# Side-chain substitutions in a minibinder against a phosphopantetheine-binding protein

The target was a phosphopantetheine-binding protein from Streptosporangiales, possibly a single domain of it: EALCGVFAQVLGLERVGVDDDFFALGGHSLLAIQLVNVIREVIGVEVRIADVFDTPTVAGLAHRIEQGRPSRPALRPMRRGQEDS

The starting design was a helical minibinder of 94 residues: SMIRRIRRRVARTILDNVDISRRDKRLLRRLFRAFVRRHAREILRHPGSKRFRRRALRRAVRALRRHGVHSRALQNIFLAMLYELMVQLARAQQ

This is the structural model for those sequences.
């Protein structure tokens, strides 16, 4: 899942499992700020940092994202880096 | 005191490593100090409680909104400081 890749990127690890705890793998509050930013940039979803603290695994955060999905994601032009060509 | 020392350390560590204005750093420092002082008794009583941490974070968001802090970036930084404080207090009190 793309969220596993984002966790791995932020933590500087090669891979992260869906049940791995962000903070147990070396995450901390400053990296959690980074995590939220990268999720927005890469996945296009706004995540509250409180959700990271509350459910710090890929599986748990993915569940939170599914419950709070942006309306009309198929019609959303949220990719800023998307260019002509 | 221990909570005051940890509060200061957490605020410095996080605020020195985020890219926001000096004015916004000063504001977050002031609000964090005031919030921690107001809730010190409860924070010291339940620093390891996940339920209390969740409640404290919700209270913090409401307090930030009341003080005109609507920026998600600033709110996230504040919540990171509060969470780190509670984690470090829980470790220190063991």
């Amino acid at each position: 899942e793309a969220l596993c890749g984002v966790f791995a990127q932020v933590l500087g690890l090669e891979r992260v499992g869906v049940d791995d705890d962000f903070f147990a793998l070396g995450g901390h509050s400053l990296l959690a700020i980074q995590l939220v930013n990268v999720i927005r940039e890469v996945i296009g979803v706004e995540v509250r940092i409180a959700d990271v603290f509350d459910t710090p695994t890929v599986a748990g955060l993915a569940h939170r994202i599914e419950q709070g999905r942006p309306s009309r994601p198929a019609l959303r032009p949220m990719r800023r880096g998307q260019e002509d060509s | 005191s221990m909570i005051r020392r940890i509060r200061r350390r957490v605020a410095r560590t996080i605020l020195d490593n985020v890219d926001i204005s000096r004015r916004d750093k000063r504001l977050l420092r002031r609000l964090f100090r005031a919030f921690v002082r107001r809730h010190a008794r409860e924070i010291l009583r339940h620093p390891g409680s996940k339920r209390f941490r969740r409640r404290a974070l919700r209270r913090a968001v409401r307090a930030l909104r009341r003080h005109g802090v609507h920026s998600r970036a600033l709110q996230n930084i504040f919540l990171a400081m509060l969470y780190e404080l509670m984690v470090q207090l829980a470790r220190a009190q063991q």

The site on the target combined nonpolar residues (Leu30, Ile33, Ile49 and Phe53) with polar and charged ones, including Ser29, Arg40, Arg48 and Asp54. Nothing was measured in the laboratory; all structures and outcomes were computed predictions.

Helix 4 of the binder supplied most of the starting interface. Its Asn76 and Leu79 lay against target Ile49, its Ala80 and Glu84 hydrogen-bonded to target Ser29, and its Tyr83 met target Phe23 and Phe53. Helices 1 and 3 added flanking contacts. Each variant was made from the best design so far.

## Helix 4 and its neighbours

Against the starting design, a variant with glutamine in place of Arg54, leucine in place of Tyr83 and aspartate in place of Glu84 likely lost on predicted binding. It could not be placed confidently on the target. Binder Arg54, in helix 3, had formed a salt bridge with target Asp54, which neutral glutamine cannot reproduce. Leucine offered less surface to the target's phenylalanines, and aspartate had less reach towards target Ser29. Any of these could have contributed, and none was kept.

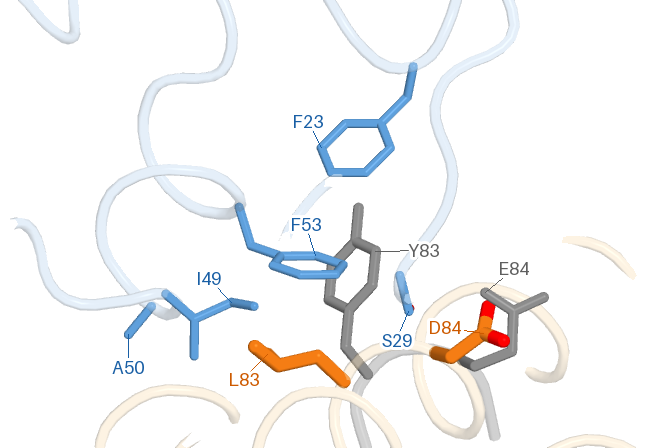
Leucine in place of Tyr83 and aspartate in place of Glu84, with old side chains gray, new ones orange and target residues, including Phe23, Ser29 and Phe53, blue. Throughout, dashed lines are the polar contacts of just the one model drawn; the text goes by what most predictions agree on, which may be fewer bonds.

With lysine in place of Arg72, valine in place of Leu79 and arginine in place of Ala80, the binder was predicted to rank below the starting design. No reliable arrangement emerged. Binder Ala80 had fitted against target Ser29 and Ile33, where arginine may have been too bulky. The other substitutions could also have disturbed the contact of Leu79 with target Ile49 or the salt bridge from Arg72 to target Glu46.

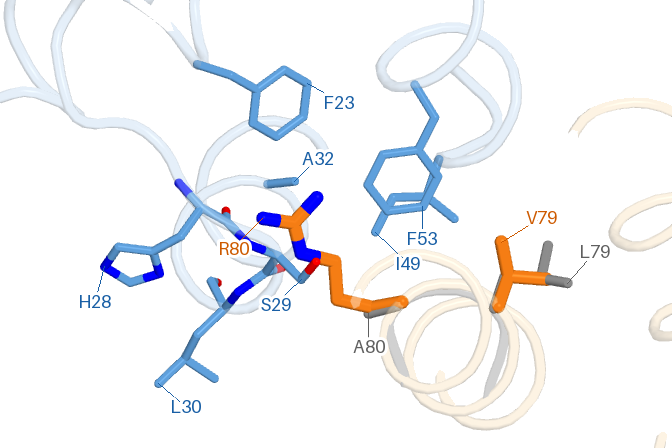
Arginine in place of Ala80 and valine in place of Leu79, laid onto the earlier pose near target Ser29, Ile49 and Phe53.

Relative to the starting design, the variant with glutamine in place of Ile77 was predicted to bind worse. This helix 4 isoleucine had only grazed target Ile33, and the variant's position was uncertain, so the contacts explained little. A polar amide may have suited this nonpolar neighbourhood poorly.

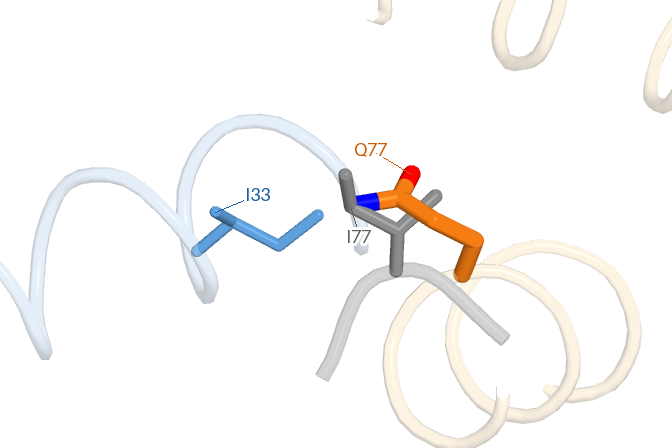
Glutamine in place of Ile77, beside target Ile33.

Aspartate in place of Ala73, glycine in place of Ala80 and tryptophan in place of Tyr83 came next, and predicted binding improved. Where Ala73 had made no lasting contact, Asp73 formed a salt bridge with target Arg40. Gly80 gave up alanine's packing but kept the backbone hydrogen bond to target Ser29, while Trp83 lay against target Phe53 without tyrosine's contact with target Phe23. The binder also shifted, so that its Asn76 hydrogen-bonded to the backbone of target Ile49 and its Ile77 settled against target Ile33. The new charge pair or a closer fit may have helped, although no substitution was isolated. All three were carried forward.

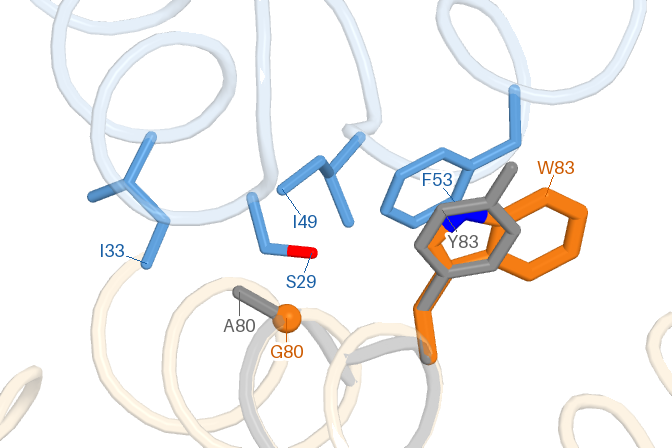
Glycine in place of Ala80 and tryptophan in place of Tyr83 near target Ser29, Ile33 and Phe53, with the old binder laid onto the new pose.

## The loop after helix 1

The variant with leucine in place of Asp19 was predicted to bind about as tightly as the best design so far. Neither side chain made steady contact with the target, which probably explains why removing a charge here mattered little. Asp19 was retained.

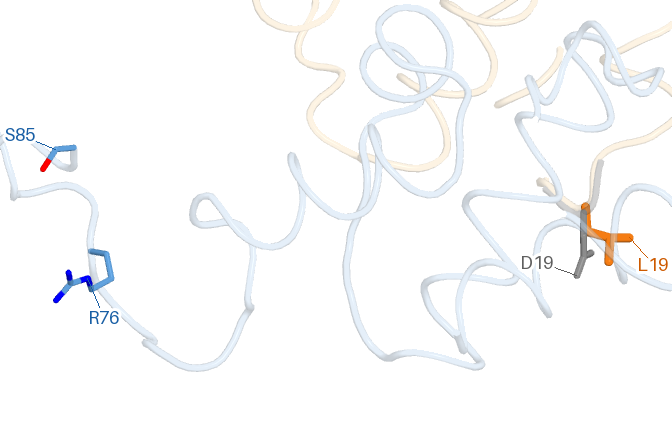
Leucine in place of Asp19, shown with target Arg76 and Ser85.

Against the best design so far, methionine in place of Ile20 likely tied on computed binding. One nonpolar loop residue replaced another, neither engaged the target consistently, and the substitution was not kept.

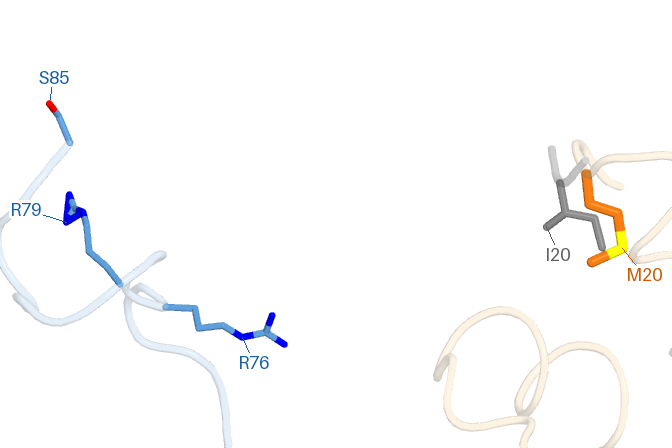
Methionine in place of Ile20, shown with target Arg76, Arg79 and Ser85.

## Around target Arg40 and Arg48

With arginine in place of Leu27, valine in place of Ala63 and aspartate in place of Asn76, the binder was predicted to rank above the best design so far. Positions 27 and 63, in helices 2 and 3, had no steady target contact before or after. Asp76 preserved asparagine's packing and hydrogen bond at target Ile49, and added packing and a salt bridge with target Arg48. The pose shifted, and binder Glu84 gained a hydrogen bond to the backbone of target Ser29. The added charge pair was a plausible cause, though this variant alone could not establish it. All three substitutions were carried forward.

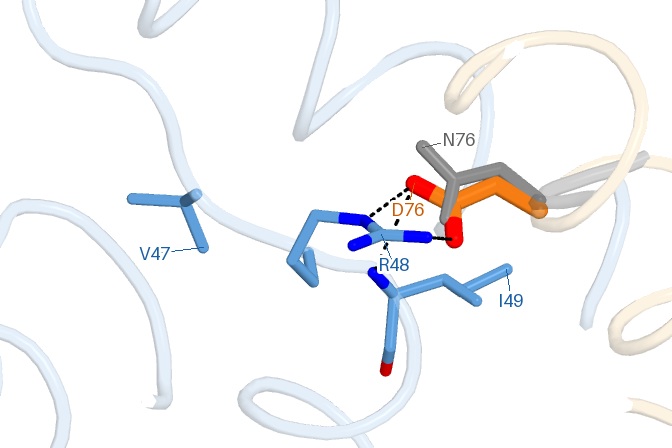
Aspartate in place of Asn76 near target Val47, Arg48 and Ile49, with the old binder laid onto the new pose.

Relative to that design, a variant with glutamate in place of Arg72, isoleucine in place of Asp76 and phenylalanine in place of Ile77 was expected to bind far worse. Its placement was unresolved. Isoleucine could supply neither the salt bridge to target Arg48 nor a side-chain hydrogen bond to target Ile49, and phenylalanine may have crowded target Ile33. Any benefit from glutamate near target Arg48 could not be separated out.

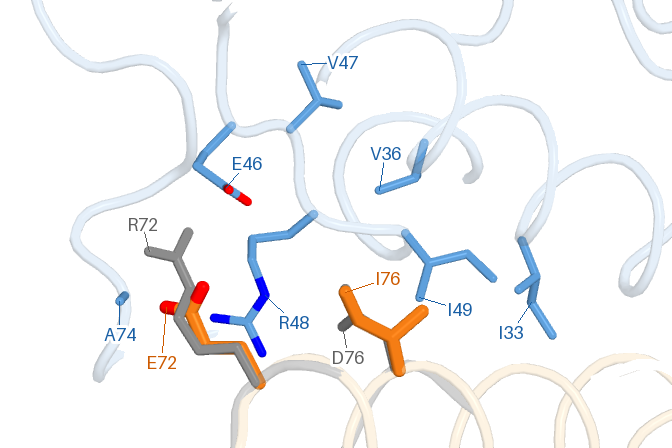
Isoleucine in place of Asp76 and glutamate in place of Arg72, laid onto the earlier pose near target Glu46, Arg48 and Ile49.

When proline was put in place of Val18, tyrosine in place of Arg65 and asparagine in place of Asp73, predicted binding worsened greatly. No dependable pose was found. Asparagine lacked the charge that had paired binder Asp73 with target Arg40. Binder Val18 had only brushed target Ile33 and binder Arg65 had no steady partner, but proline might have distorted the loop, so the cause remained open.

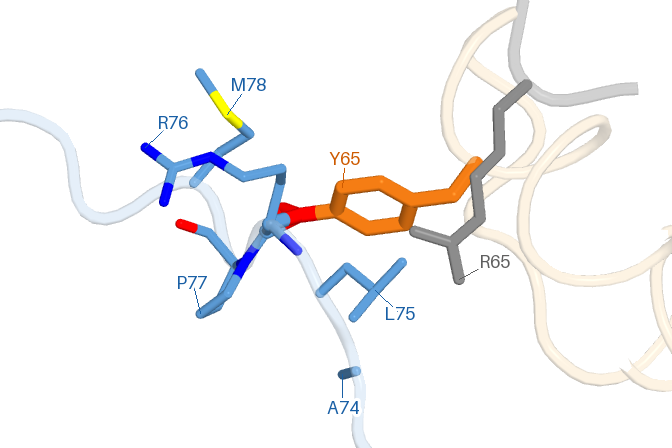
Tyrosine in place of Arg65, shown with target residues Ala74 to Met78.

The variant with asparagine in place of Asp76, a single reversion, was predicted to be a looser binder than the best design so far. Asparagine still rested on target Ile49 and hydrogen-bonded to its backbone, but the salt bridge and packing with target Arg48 disappeared. Because the two side chains are almost the same size, the comparison pointed to the value of the negative charge, and Asp76 stayed.

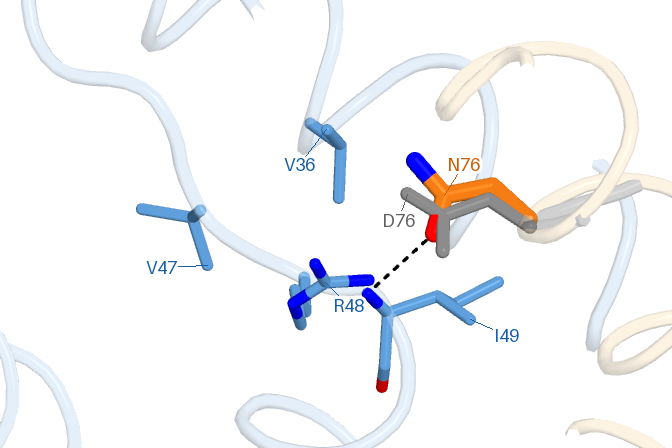
Asparagine in place of Asp76 near target Arg48 and Ile49, with the old binder laid onto the new pose.

Against the best design so far, leucine in place of Arg72 likely won on predicted binding. Binder Arg72 had lain against target Arg48, bringing two positive charges together. In a shifted pose, leucine kept the packing and its backbone hydrogen-bonded to that arginine. Relief of repulsion probably contributed, and Leu72 was carried forward.

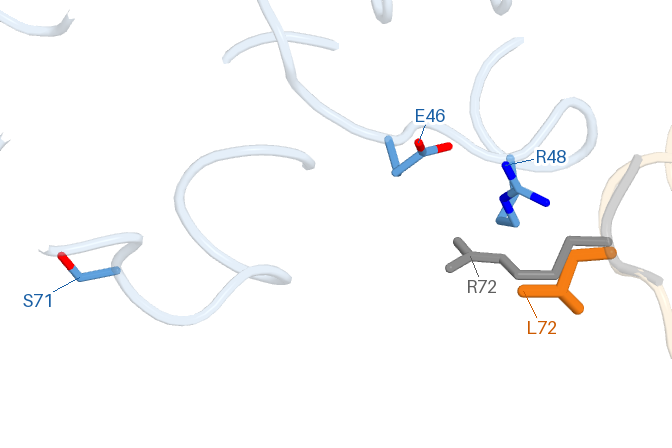
Leucine in place of Arg72, near target Glu46 and Arg48.

## Around target Ser29

With phenylalanine in place of Ile14, tyrosine in place of Gly80 and leucine in place of Glu84, the binder was predicted to rank far below the best design so far. It adopted no trustworthy pose. Ile14, in helix 1, had made only glancing contact with target Ser29, Leu30 and Ile33, whereas binder Gly80 and Glu84 had both hydrogen-bonded to target Ser29. A ring at position 80 may have blocked that close approach, and leucine lacked glutamate's hydrogen-bonding carboxylate.

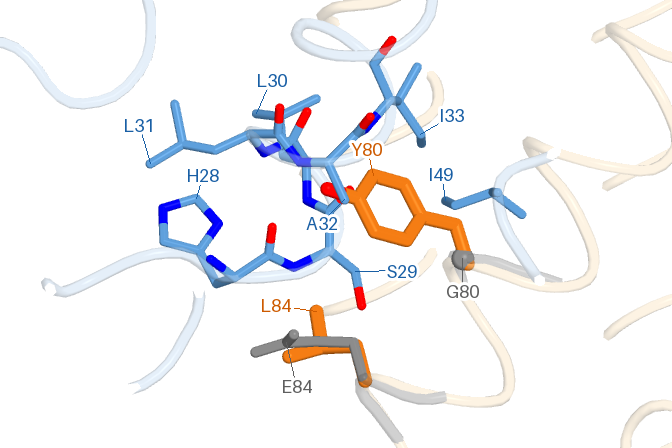
Tyrosine in place of Gly80 and leucine in place of Glu84, laid onto the earlier pose near target His28, Ser29 and Leu30.

Relative to the best design so far, the variant with arginine in place of Glu84 was predicted to bind far worse. Glutamate had nestled against target Ser29 and hydrogen-bonded to both its side chain and its backbone; with arginine, the binder could not be positioned reliably. Arginine's side chain donates hydrogen bonds and carries the opposite charge, so this single substitution suggested a preference for an acidic acceptor.

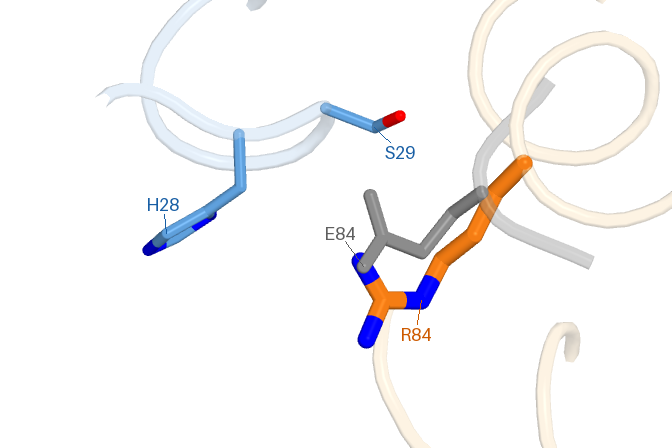
Arginine in place of Glu84, beside target His28 and Ser29.

## Along target Ile49, Phe53 and Asp54

Tyrosine in place of Leu72, glycine in place of Asp76 and phenylalanine in place of Leu79 were introduced together, and predicted binding fell sharply. The resulting complex was too uncertain to interpret. The original residues had covered target Arg48 and Ile49. Glycine removed the carboxylate and may have loosened helix 4, while either ring may have fitted poorly where leucine had sat.

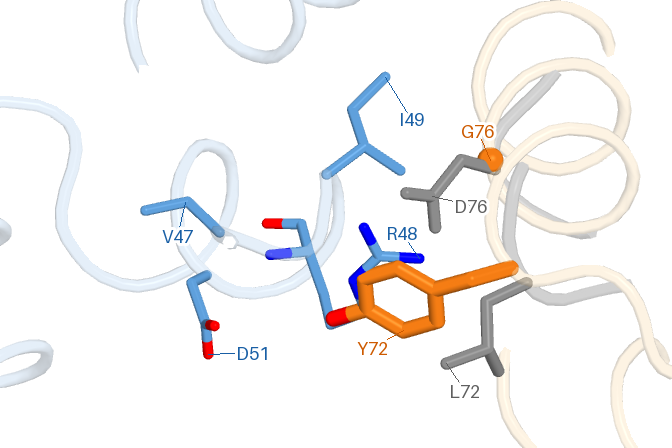
Tyrosine in place of Leu72 and glycine in place of Asp76, laid onto the earlier pose near target Arg48 and Ile49.

A variant with histidine in place of Arg54, glutamate in place of Asp76 and valine in place of Trp83 was predicted to be a much looser binder than the best design so far. It had no well-defined placement. Glutamate kept the charge, but its extra length may have spoiled the simultaneous fit to target Arg48 and Ile49. Mostly neutral histidine was also a poor partner for target Asp54, and valine offered target Phe53 much less surface.

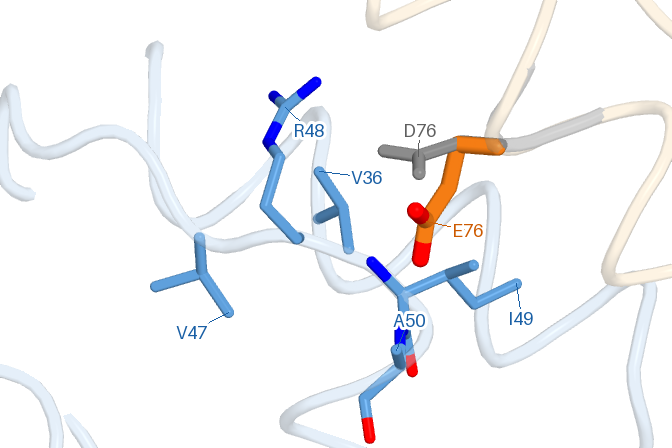
Glutamate in place of Asp76, laid onto the earlier pose near target Arg48, Ile49 and Ala50.

Against the best design so far, glutamate in place of Asp76, lysine in place of Trp83 and leucine in place of Glu84 likely lost heavily on computed binding. New contacts could not be assigned. Lysine put a charge where an aromatic ring had met target Phe53, and leucine removed the carboxylate facing target Ser29. Glutamate at position 76 again had company, so its own effect remained unknown.

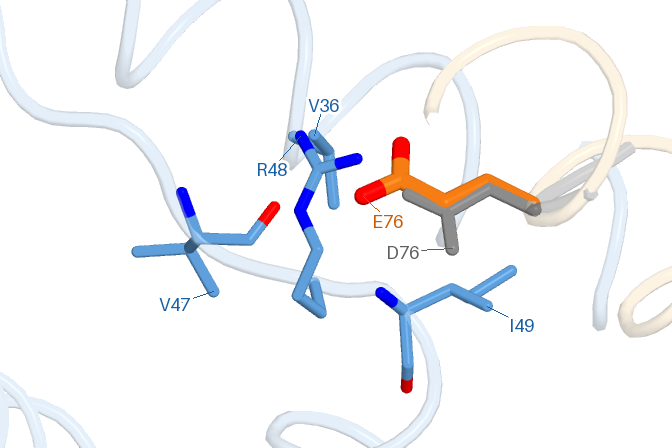
Glutamate in place of Asp76, laid onto the earlier pose near target Val36, Arg48 and Ile49.

With methionine in place of Val18, asparagine in place of Arg54 and tryptophan in place of Gly80, the binder was predicted to rank far below the best design so far. Its orientation was uncertain. Binder Val18 had only skimmed target Leu30 and Ile33, leaving two likelier explanations: loss of the charge facing target Asp54, and a large ring where the binder's backbone had approached target Ser29.

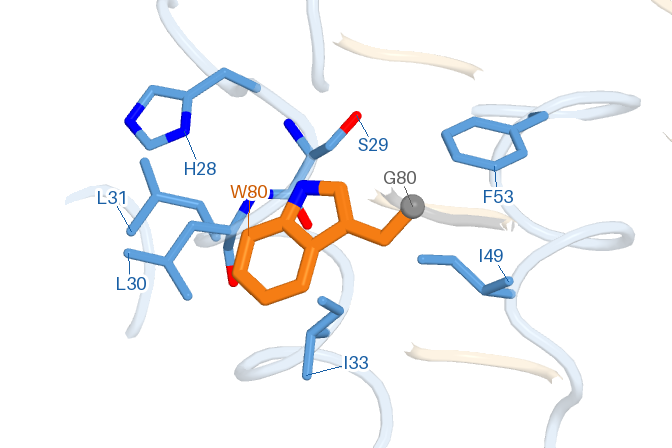
Tryptophan in place of Gly80, laid onto the earlier pose near target Ser29, Ile33 and Ile49.

Relative to the best design so far, the variant with threonine in place of Leu57 was expected to bind far worse. Leucine had reached from helix 3 to target Phe53, whereas the shorter, more polar threonine made no steady target contact. As the only substitution, it suggested that nonpolar packing here mattered greatly, and Leu57 was retained.

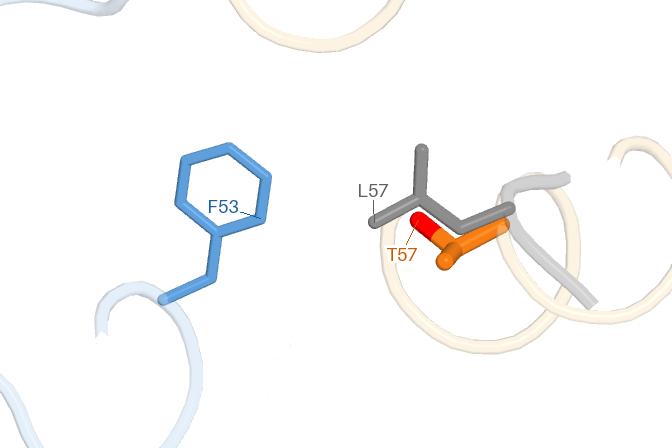
Threonine in place of Leu57, beside target Phe53.

## The interface as a whole

The best design overall was the variant that introduced Leu72: SMIRRIRRRVARTILDNVDISRRDKRRLRRLFRAFVRRHAREILRHPGSKRFRRRALRRAVRVLRRHGVHSLDLQDIFLGMLWELMVQLARAQQ

It carried Arg27, Val63, Leu72, Asp73, Asp76, Gly80 and Trp83 in place of the starting residues. Its interface was modelled with confidence, and it was predicted to bind far better than the starting design.

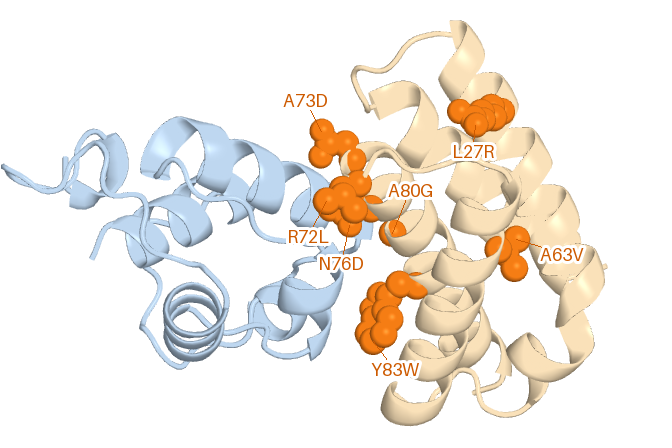
The final complex, with the target pale blue, the binder pale orange and side chains that differ from the start as orange spheres.

The predictions favored acidic residues opposite the target's arginines. Binder Asp73 ultimately paired with target Arg40 and Arg48, and binder Asp76 linked target Arg48 with the backbone of target Ile49. Single substitutions supported aspartate over asparagine at position 76 and leucine over arginine at position 72.

Nonpolar contacts were favored alongside these charges, with binder Leu57 and Trp83 on target Phe53 and binder Leu79 on target Ile49. Binder Gly80 and Glu84 engaged target Ser29, while on the flanks binder Asn17 touched target Leu30 and binder Arg54 paired with target Asp54. The preferences at binder positions 54, 73, 79, 80 and 83 rested on combined substitutions and were less certain, and loop positions 19 and 20 tolerated the changes tried.

The predictions argued against arginine at binder positions 72 and 84, polar replacements for Leu57 or Ile77, loss of the charge at position 76 and, more tentatively, a bulky side chain at position 80.